A binder to a surface of mixed polarity faces a chemical compromise: it must cover nonpolar atoms while giving nearby charged and polar groups partners to replace the water they lose. The target here, a bacterial winged helix-turn-helix transcriptional regulator, presented such a surface, with arginines and small polar residues lying beside a tyrosine and alanines on a largely helical site.

The target sequence was: MKNLQTNSPDTNSLDYPVQIFKALGDENRLRILSLLRHGELCVCDIMDVLKLPQSTASRHLAYLRNAGWVNSRRGGKWMYYRLRIEPQNEAIRSCVVSYLSSLPPLQEDHLALETHLAQKNKEACK

The starting design was a minibinder of 94 residues: GELEELRFDVDELEENANEFEKDLENVKSGKVKLEELDNPEVHIEVIEMLIKRVRRQLRESGLSSEEFKRLKKRAEELFKKFEKLKKEYEKLNQ

The predicted pose of the binder on its target:
Amino acid sequence: MKNLQTNSPDTNSLDYPVQIFKALGDENRLRILSLLRHGELCVCDIMDVLKLPQSTASRHLAYLRNAGWVNSRRGGKWMYYRLRIEPQNEAIRSCVVSYLSSLPPLQEDHLALETHLAQKNKEACK
Amino acid sequence: GELEELRFDVDELEENANEFEKDLENVKSGKVKLEELDNPEVHIEVIEMLIKRVRRQLRESGLSSEEFKRLKKRAEELFKKFEKLKKEYEKLNQ
């Protein structure tokens, strides 16, 4: 009798939702998630805005990717990240992102991101 | 496909295990203090997530290619390596 491959994520286990919620239990990861509501960002953007060392930013981004919060892609020598959009996670993702956007420290992070991106765009236009 | 995903995850596991190993070597040699490591518990959790995913991939795979066998052997060596590193971390953290 041939074995059937299981779906990913495993819908007969709570491991996936546990990982999703555990990822929220860290200040740096909340700050990263809040920034990514803007759209796709390079690890360098996240480092600059949050004033994090590269190893710190990369480690938390790896956590978020493996927990199922973000997707990654390589663009040249840099890694890029975006929020993972899936129908089964939409309610959780939307609720968390909305709540985070209302918090003053994360609003400050958003303002810093806007300034950072505006400066980067002026340089790209040159 | 299935083999490409396994290769990617085994490579990521290896990179993270090697980074953790380097961190512990730096602590043991006195180059840094244990409390100066950048949140090693998060690093351990990332590695544990990767191991769990790779074990699932190996358990559920129907592959039998030579590359699969090499990846399986690499993964099993990395599982053992991490168990040793985790024990070393726990001793240093006492």

Two binder helices and the loop between them faced the site, chiefly along the target helix running from Ser55 to Ala67. Every structure and every effect on binding described here was computed by modelling the complex, and none was measured. Each variant was made from the baseline, meaning the best design up to that point, and was compared with it.

The first variant changed glutamate 12 to leucine in the binder's first helix, where Glu12 formed a salt bridge with target Arg65. The replacement was predicted to weaken binding greatly, and the binder could no longer be placed reliably on the target. Leucine cannot pair with a positive charge, so loss of the salt bridge was the likely cause.

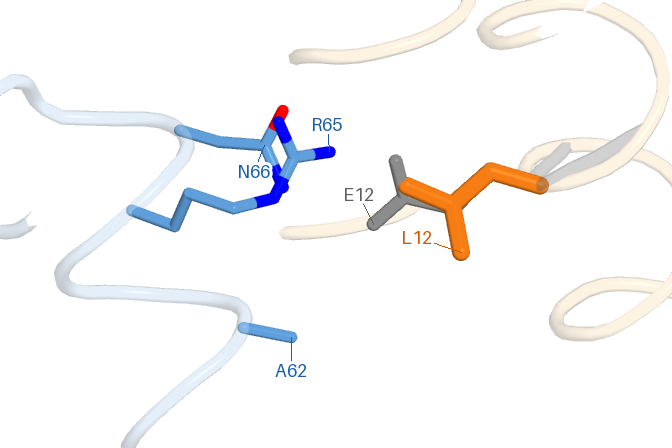
Glutamate 12 to leucine, overlaid on the baseline pose, with the old side chain in gray, the new one in orange, and target Ala62, Arg65 and Asn66 in blue. Only one of the repeated predictions is pictured each time, with dashes for its possible hydrogen bonds; the text counts only contacts that most of the models share.

Changing glutamate 12 to histidine exchanged the same partner of target Arg65 for a polar ring. This was predicted to be damaging, though less so than leucine, and again no reliable complex emerged. Histidine can form hydrogen bonds but carries no negative charge, which suggested that polarity alone was insufficient here.

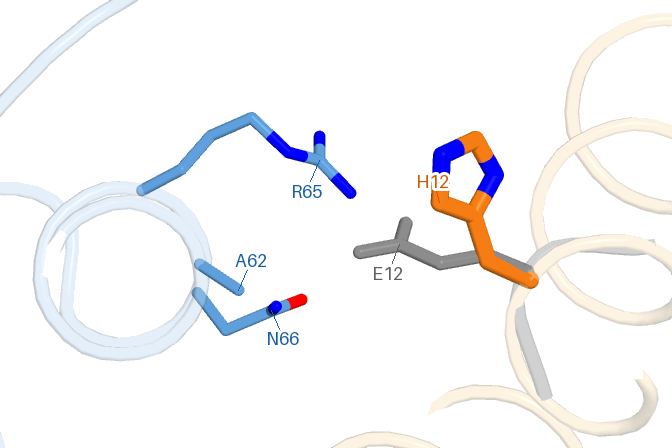
Glutamate 12 to histidine, overlaid on the baseline pose beside target Ala62, Arg65 and Asn66.

The next variant combined glutamate 2 to alanine with valine 46 to alanine. Glu2, in the first helix, had no lasting contact with the target, whereas Val46, in the second, rested against target Ala62 and Tyr63. Predicted binding weakened sharply, and the binding mode became uncertain. Trimming valine would leave a nonpolar patch poorly covered, a plausible explanation, although the two replacements were not tested separately.

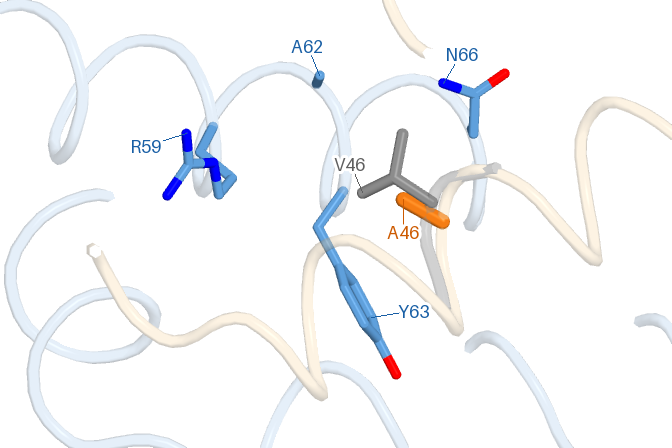
Valine 46 to alanine, overlaid on the baseline pose among target Arg59, Ala62, Tyr63 and Asn66.

Phenylalanine 8 to glutamate was paired with glutamate 45 to arginine. In the first helix, Phe8 lay against target Arg65; in the second, Glu45 touched target Tyr63 and hydrogen-bonded to it. The pair was predicted to be severely damaging and gave no dependable structure of the complex. Either the new acid in place of a ring or the charge reversal beside the tyrosine could have been responsible.

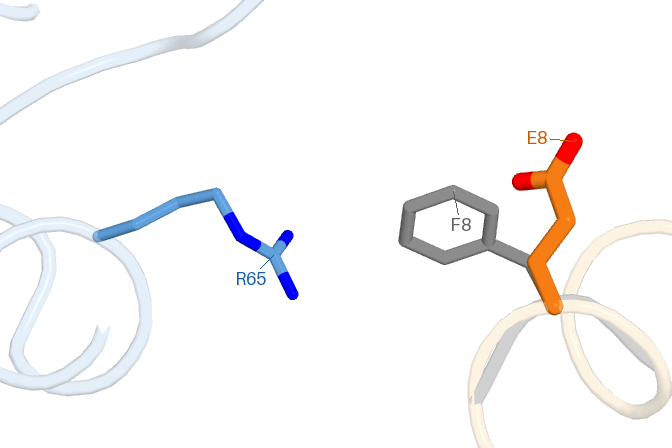
Phenylalanine 8 to glutamate, overlaid on the baseline pose next to target Arg65.

Changing phenylalanine 8 to isoleucine replaced the ring against target Arg65 with a smaller, branched hydrocarbon. It was predicted to strengthen binding, and this variant became the baseline. Ile8 itself made no persistent target contact. Elsewhere, binder Asp38 settled against target Ser55 and binder Met49 against target Gln19, while binder Glu60 approached the like charge of target Asp10 and binder Asp23 lost its salt bridge to target Arg59. Removing the ring may have let the binder seat differently, but these mixed changes gave no clear explanation.

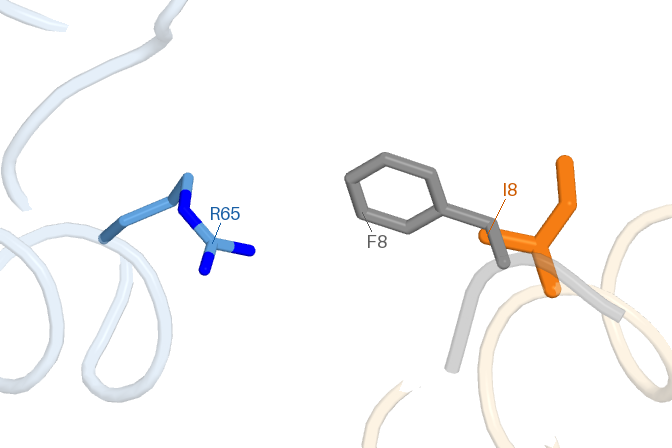
Phenylalanine 8 to isoleucine, shown with target Arg65.

In the binder's loop, aspartate 38 to glycine removed a side chain that nestled against target Ser55. Asp38 had hydrogen-bonded to that serine, to the side chain and backbone of target Thr56 and, through its own backbone, to target Arg59. Binding was predicted to weaken. Gly38 kept only the backbone bond, and the return of the salt bridge from binder Asp23 to target Arg59 apparently could not make up for the lost carboxylate.

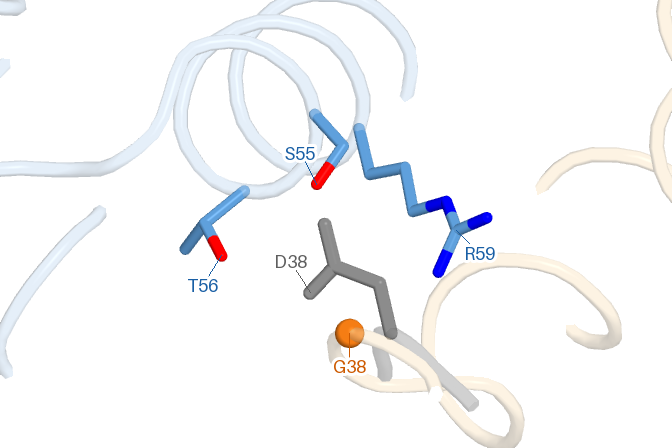
Aspartate 38 to glycine, beside target Ser55, Thr56 and Arg59.

Glutamate 12 to methionine was then combined with histidine 43 to phenylalanine. In this baseline, Glu12 both paired with target Arg65 and hydrogen-bonded to target Asn66, while His43, in the second helix, leaned on target Arg59. The prediction was for much weaker binding. Met12 lay against target Ala62, Arg65 and Tyr81, and Phe43 stayed on Arg59, but the binder shifted. Its Glu5 and Asp9 now paired with target Arg65 and its Asp11 with target Arg74, while its Asp38 left target Ser55 and its Val42 left target His60. The new salt bridges seemed a poor exchange for the original fit, though neither replacement could be blamed alone.

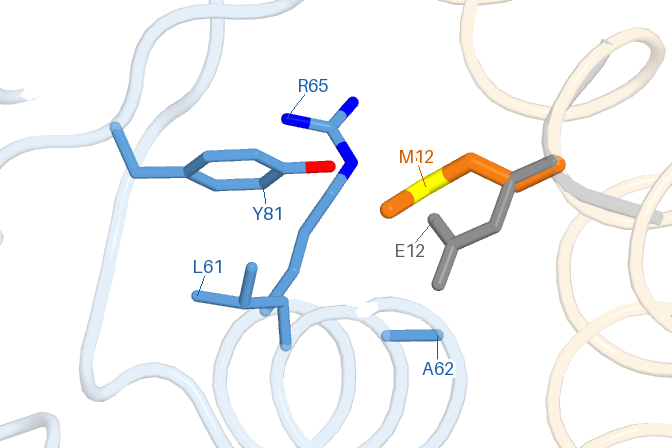
Glutamate 12 to methionine, with the baseline binder overlaid on the new pose, near target Leu61, Ala62, Arg65 and Tyr81.

Further along the second helix, arginine 56 to valine shortened a side chain that reached Pro9 and Asp10 in a target loop. The replacement was predicted to be damaging. Val56 had no regular contact with the target, although binder Lys52 gained one with target Asp15. Valine probably lacked both the reach and the positive charge that suited arginine to a position near an aspartate.

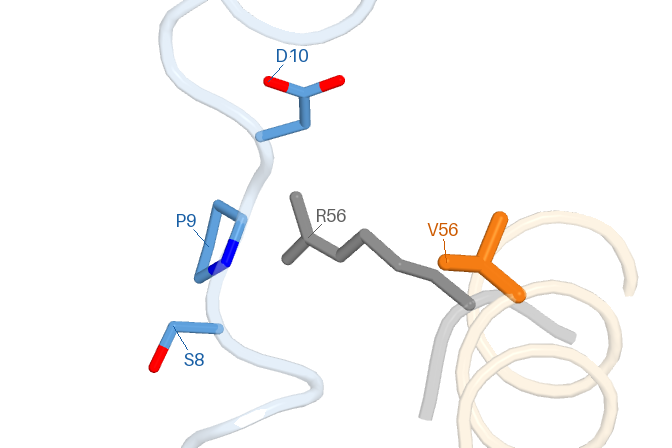
Arginine 56 to valine, with target Ser8, Pro9 and Asp10.

Histidine 43 to tyrosine enlarged the ring that lay on target Arg59. This was predicted to weaken binding. Tyr43 still touched the arginine, and binder Asp23 regained its salt bridge to it, so the contacts did not account for the loss. A larger ring may simply have fitted less comfortably.

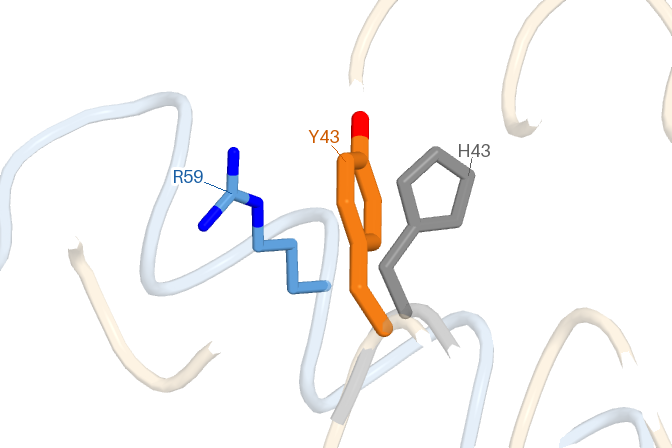
Histidine 43 to tyrosine, next to target Arg59.

Glutamate 60 to aspartate shortened an acid in the second helix that sat near the like charge of target Asp10. The replacement was predicted to be tolerated, with essentially no change in binding, and the baseline kept Glu60. Asp60 made no consistent target contact, which suggested that the repulsion had cost little.

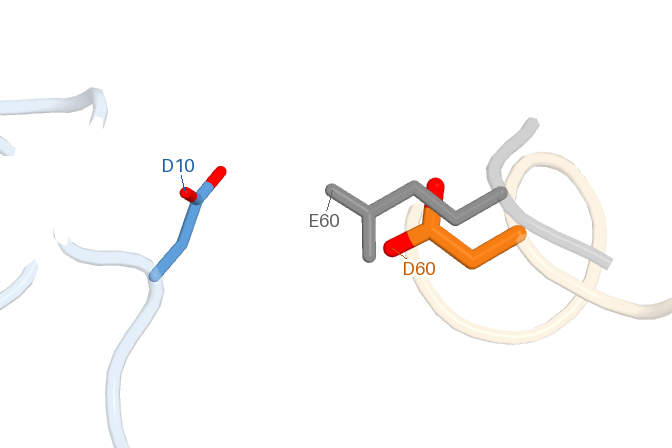
Glutamate 60 to aspartate, shown with target Asp10.

Another variant joined aspartate 38 to glutamate with arginine 53 to leucine. Asp38 held the loop's hydrogen bonds to target Ser55, Thr56 and Arg59, and Arg53, in the second helix, hydrogen-bonded to target Asn66. Together the replacements were predicted to be highly damaging, leaving the binder without a well-defined position. The longer acid may have overshot its partners, and a leucine side chain cannot hydrogen-bond, but their shares of the loss were unresolved.

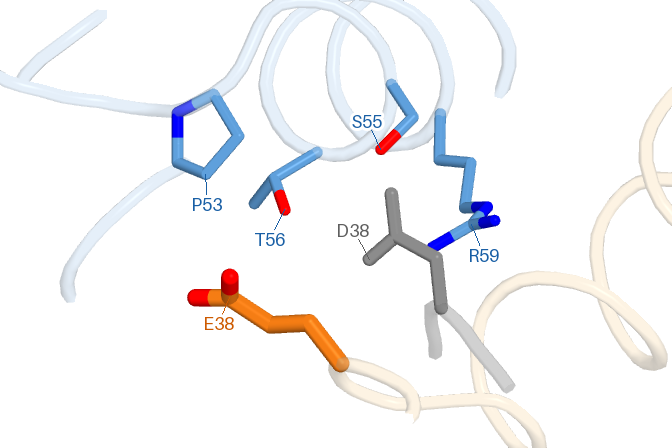
Aspartate 38 to glutamate, among target Pro53, Ser55, Thr56 and Arg59.

Glutamate 12 to glutamine and aspartate 38 to histidine together removed the acid facing target Arg65 and Asn66 and the acid facing target Ser55 and Thr56. A large weakening of binding was predicted, with no trustworthy arrangement of the two proteins. Glutamine preserves the shape of glutamate without its charge, and histidine alters both shape and charge, so two separate polar attachments were probably disturbed at once.

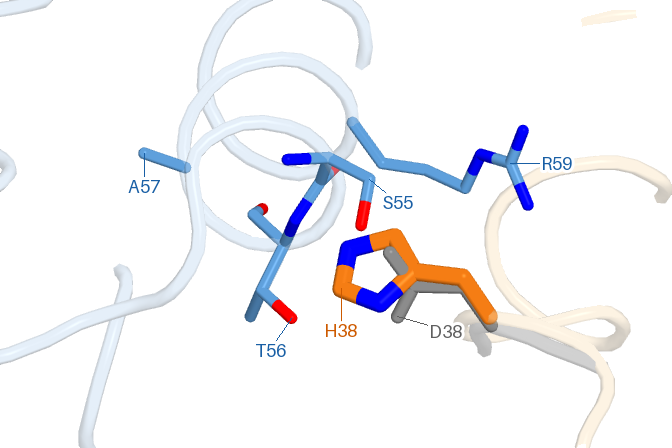
Aspartate 38 to histidine, overlaid on the baseline pose beside target Ser55, Thr56, Ala57 and Arg59.

Asparagine 39 to lysine was tested with arginine 53 to lysine. Asn39, in the loop, only grazed target Thr56, Arg59 and His60, while Arg53 hydrogen-bonded to target Asn66. The combination was predicted to weaken binding. Lys39 formed a salt bridge with target Asp26, but Lys53 lacked the bond to Asn66 and lay near the positive charge of target Arg65. Binder Glu12 also lost its bond to Asn66, and binder Asp38 and Arg56 eased away from target Ser55 and Asp10, respectively. These losses appeared to outweigh the new ion pair.

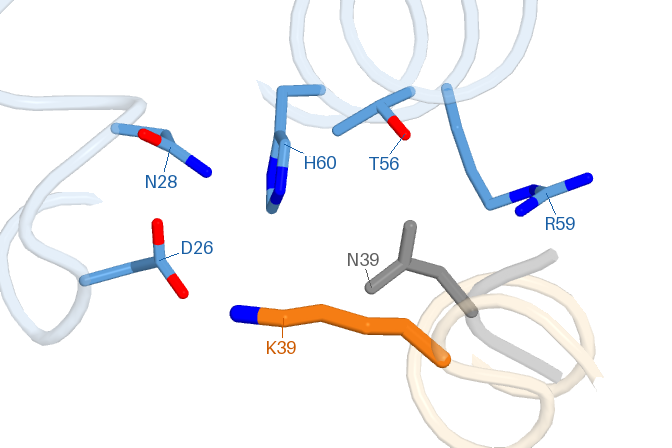
Asparagine 39 to lysine, with target Asp26, Asn28, Thr56, Arg59 and His60.

Aspartate 38 to histidine was next made alone, at the loop position that bonded to target Ser55, Thr56 and Arg59. It was predicted to be damaging. His38 touched target Pro53 and kept bonds to Ser55 and Arg59, but made none to Thr56. Binder Asp23 again paired with target Arg59, and binder Arg56 and Glu60 moved off target Asp10. As with glycine, losing the bonds to Thr56 was a likely cause. The penalty was milder than when glutamate 12 to glutamine was also present, implying that the charge at position 12 mattered in its own right.

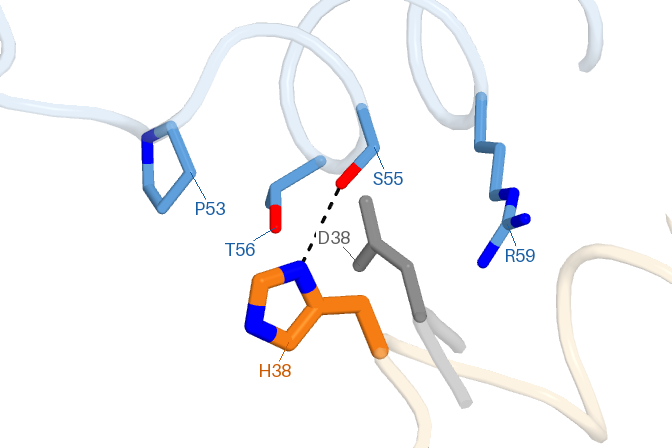
Aspartate 38 to histidine, near target Pro53, Ser55, Thr56 and Arg59.

Methionine 49 to tyrosine altered a residue of the second helix that fitted among target Gln19, Tyr63, Asn66 and Ala67. The variant was predicted to bind far more weakly, and its placement on the target was uncertain. Flexible methionine can follow an irregular surface, whereas the rigid ring and hydroxyl of tyrosine probably could not be accommodated.

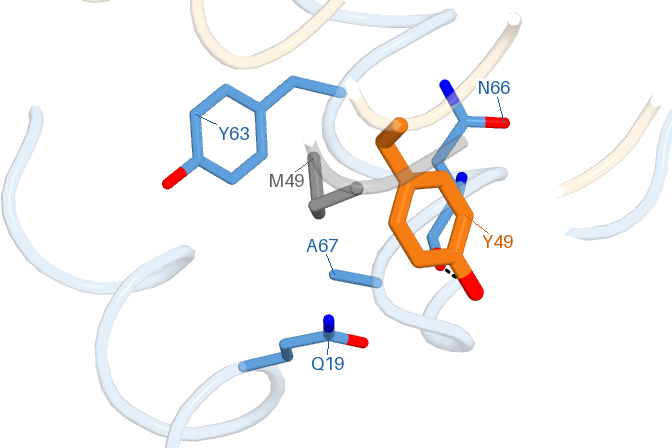
Methionine 49 to tyrosine, overlaid on the baseline pose among target Gln19, Tyr63, Asn66 and Ala67.

In the first helix, glutamate 12 to aspartate was combined with glutamate 19 to glutamine. Glu12 engaged target Arg65 and Asn66, and Glu19 made only glancing contact with target Arg59. These replacements were predicted to be very damaging, and no convincing complex resulted. Aspartate may have been too short to reach its partners, although neutralizing Glu19 near an arginine could also have contributed.

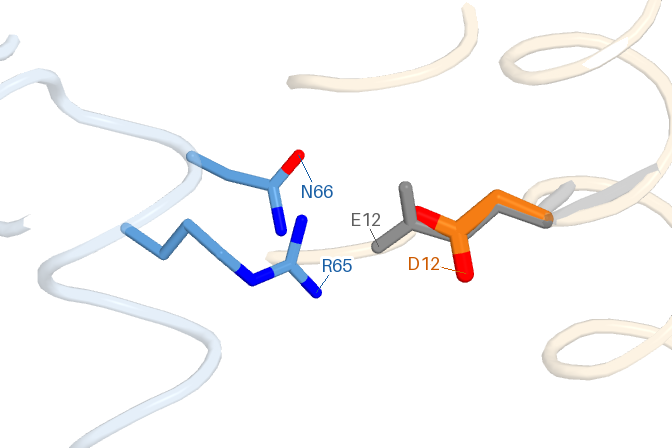
Glutamate 12 to aspartate, overlaid on the baseline pose beside target Arg65 and Asn66.

Histidine 43 to leucine put an aliphatic side chain where the ring had rested on target Arg59. It was predicted to strengthen binding greatly and joined Ile8 in the baseline. Leu43 lay against the same arginine, binder Asp23 recovered its salt bridge to it, and binder Asp38 fitted more closely against target Thr56. That salt bridge had also returned in poorer variants, so it was unlikely to explain the gain alone. Leucine may have matched the hydrocarbon stem of the arginine better than a ring did, while leaving its charged tip free to pair.

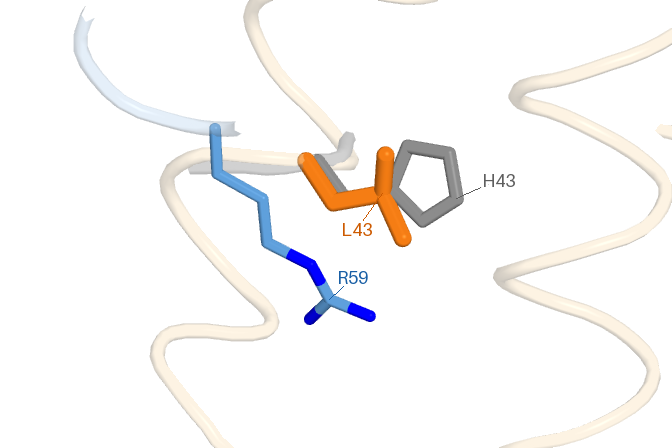
Histidine 43 to leucine, next to target Arg59.

Glutamate 5 to tryptophan was combined with leucine 50 to isoleucine. Glu5, early in the first helix, had no stable target contact, and Leu50, in the second, touched target Asn66. The pair was predicted to be advantageous, and both replacements were kept. Trp5 reached target Gln5, while Ile50 remained against Asn66. The large indole may have extended the edge of the interface, or isoleucine may have fitted better; the variant did not separate these effects.

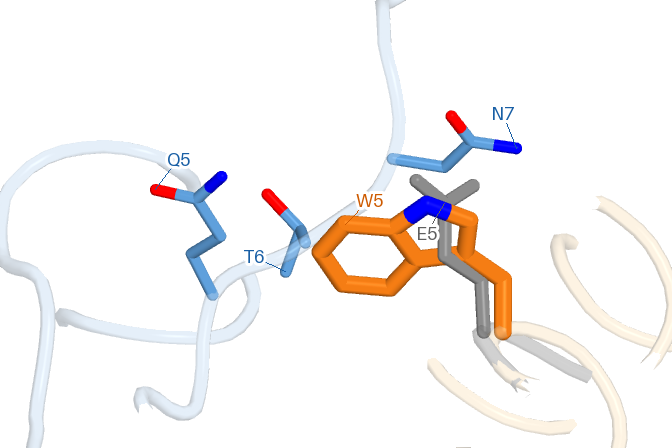
Glutamate 5 to tryptophan, with target Gln5, Thr6 and Asn7.

The best design overall thus carried Trp5, Ile8, Leu43 and Ile50. It was predicted to bind far more strongly than the starting design, through an interface modelled with confidence.

Its sequence was: GELEWLRIDVDELEENANEFEKDLENVKSGKVKLEELDNPEVLIEVIEMIIKRVRRQLRESGLSSEEFKRLKKRAEELFKKFEKLKKEYEKLNQ

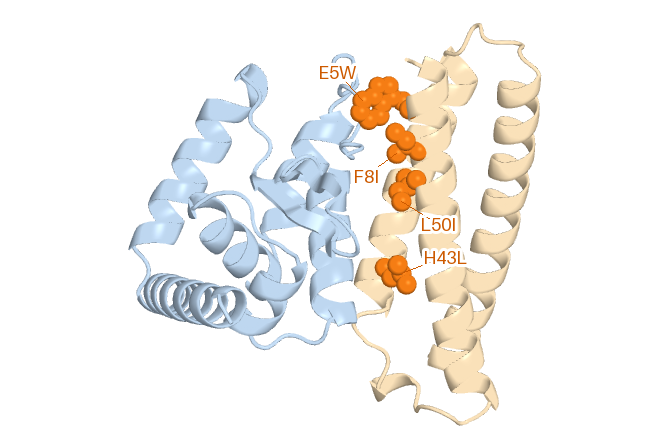
The whole final complex, with the target in pale blue, the binder in pale orange, and side chains that differ from the start as orange spheres.

Taken together, the predictions favored a closely fitted nonpolar center bordered by precisely placed charges. In the center, binder Val42, Val46 and Met49 surrounded target Tyr63, Ile50 met target Asn66, and Leu43 lay along target Arg59, where leucine was preferred to histidine or tyrosine. At the border, the predictions favored glutamate at position 12 for target Arg65 and Asn66, aspartate at 38 for target Ser55 and Thr56, and the long arginine at 56 for the loop around target Asp10. Binder Glu19 and Asp23 paired with target Arg59, Glu45 with target Tyr63, Lys52 with target Asp15 and Arg53 with target Asn66, although none of these was tested alone. Isoleucine was preferred to phenylalanine at position 8, and Trp5 was favored in company with Ile50.

The predictions argued against removing the acids at positions 12 and 38, shortening residue 56, or placing tyrosine at 43 or 49. Less directly, the paired replacements cautioned against shrinking Val46 or changing the length of either of those acids. New salt bridges elsewhere did not rescue variants that gave up the established contacts.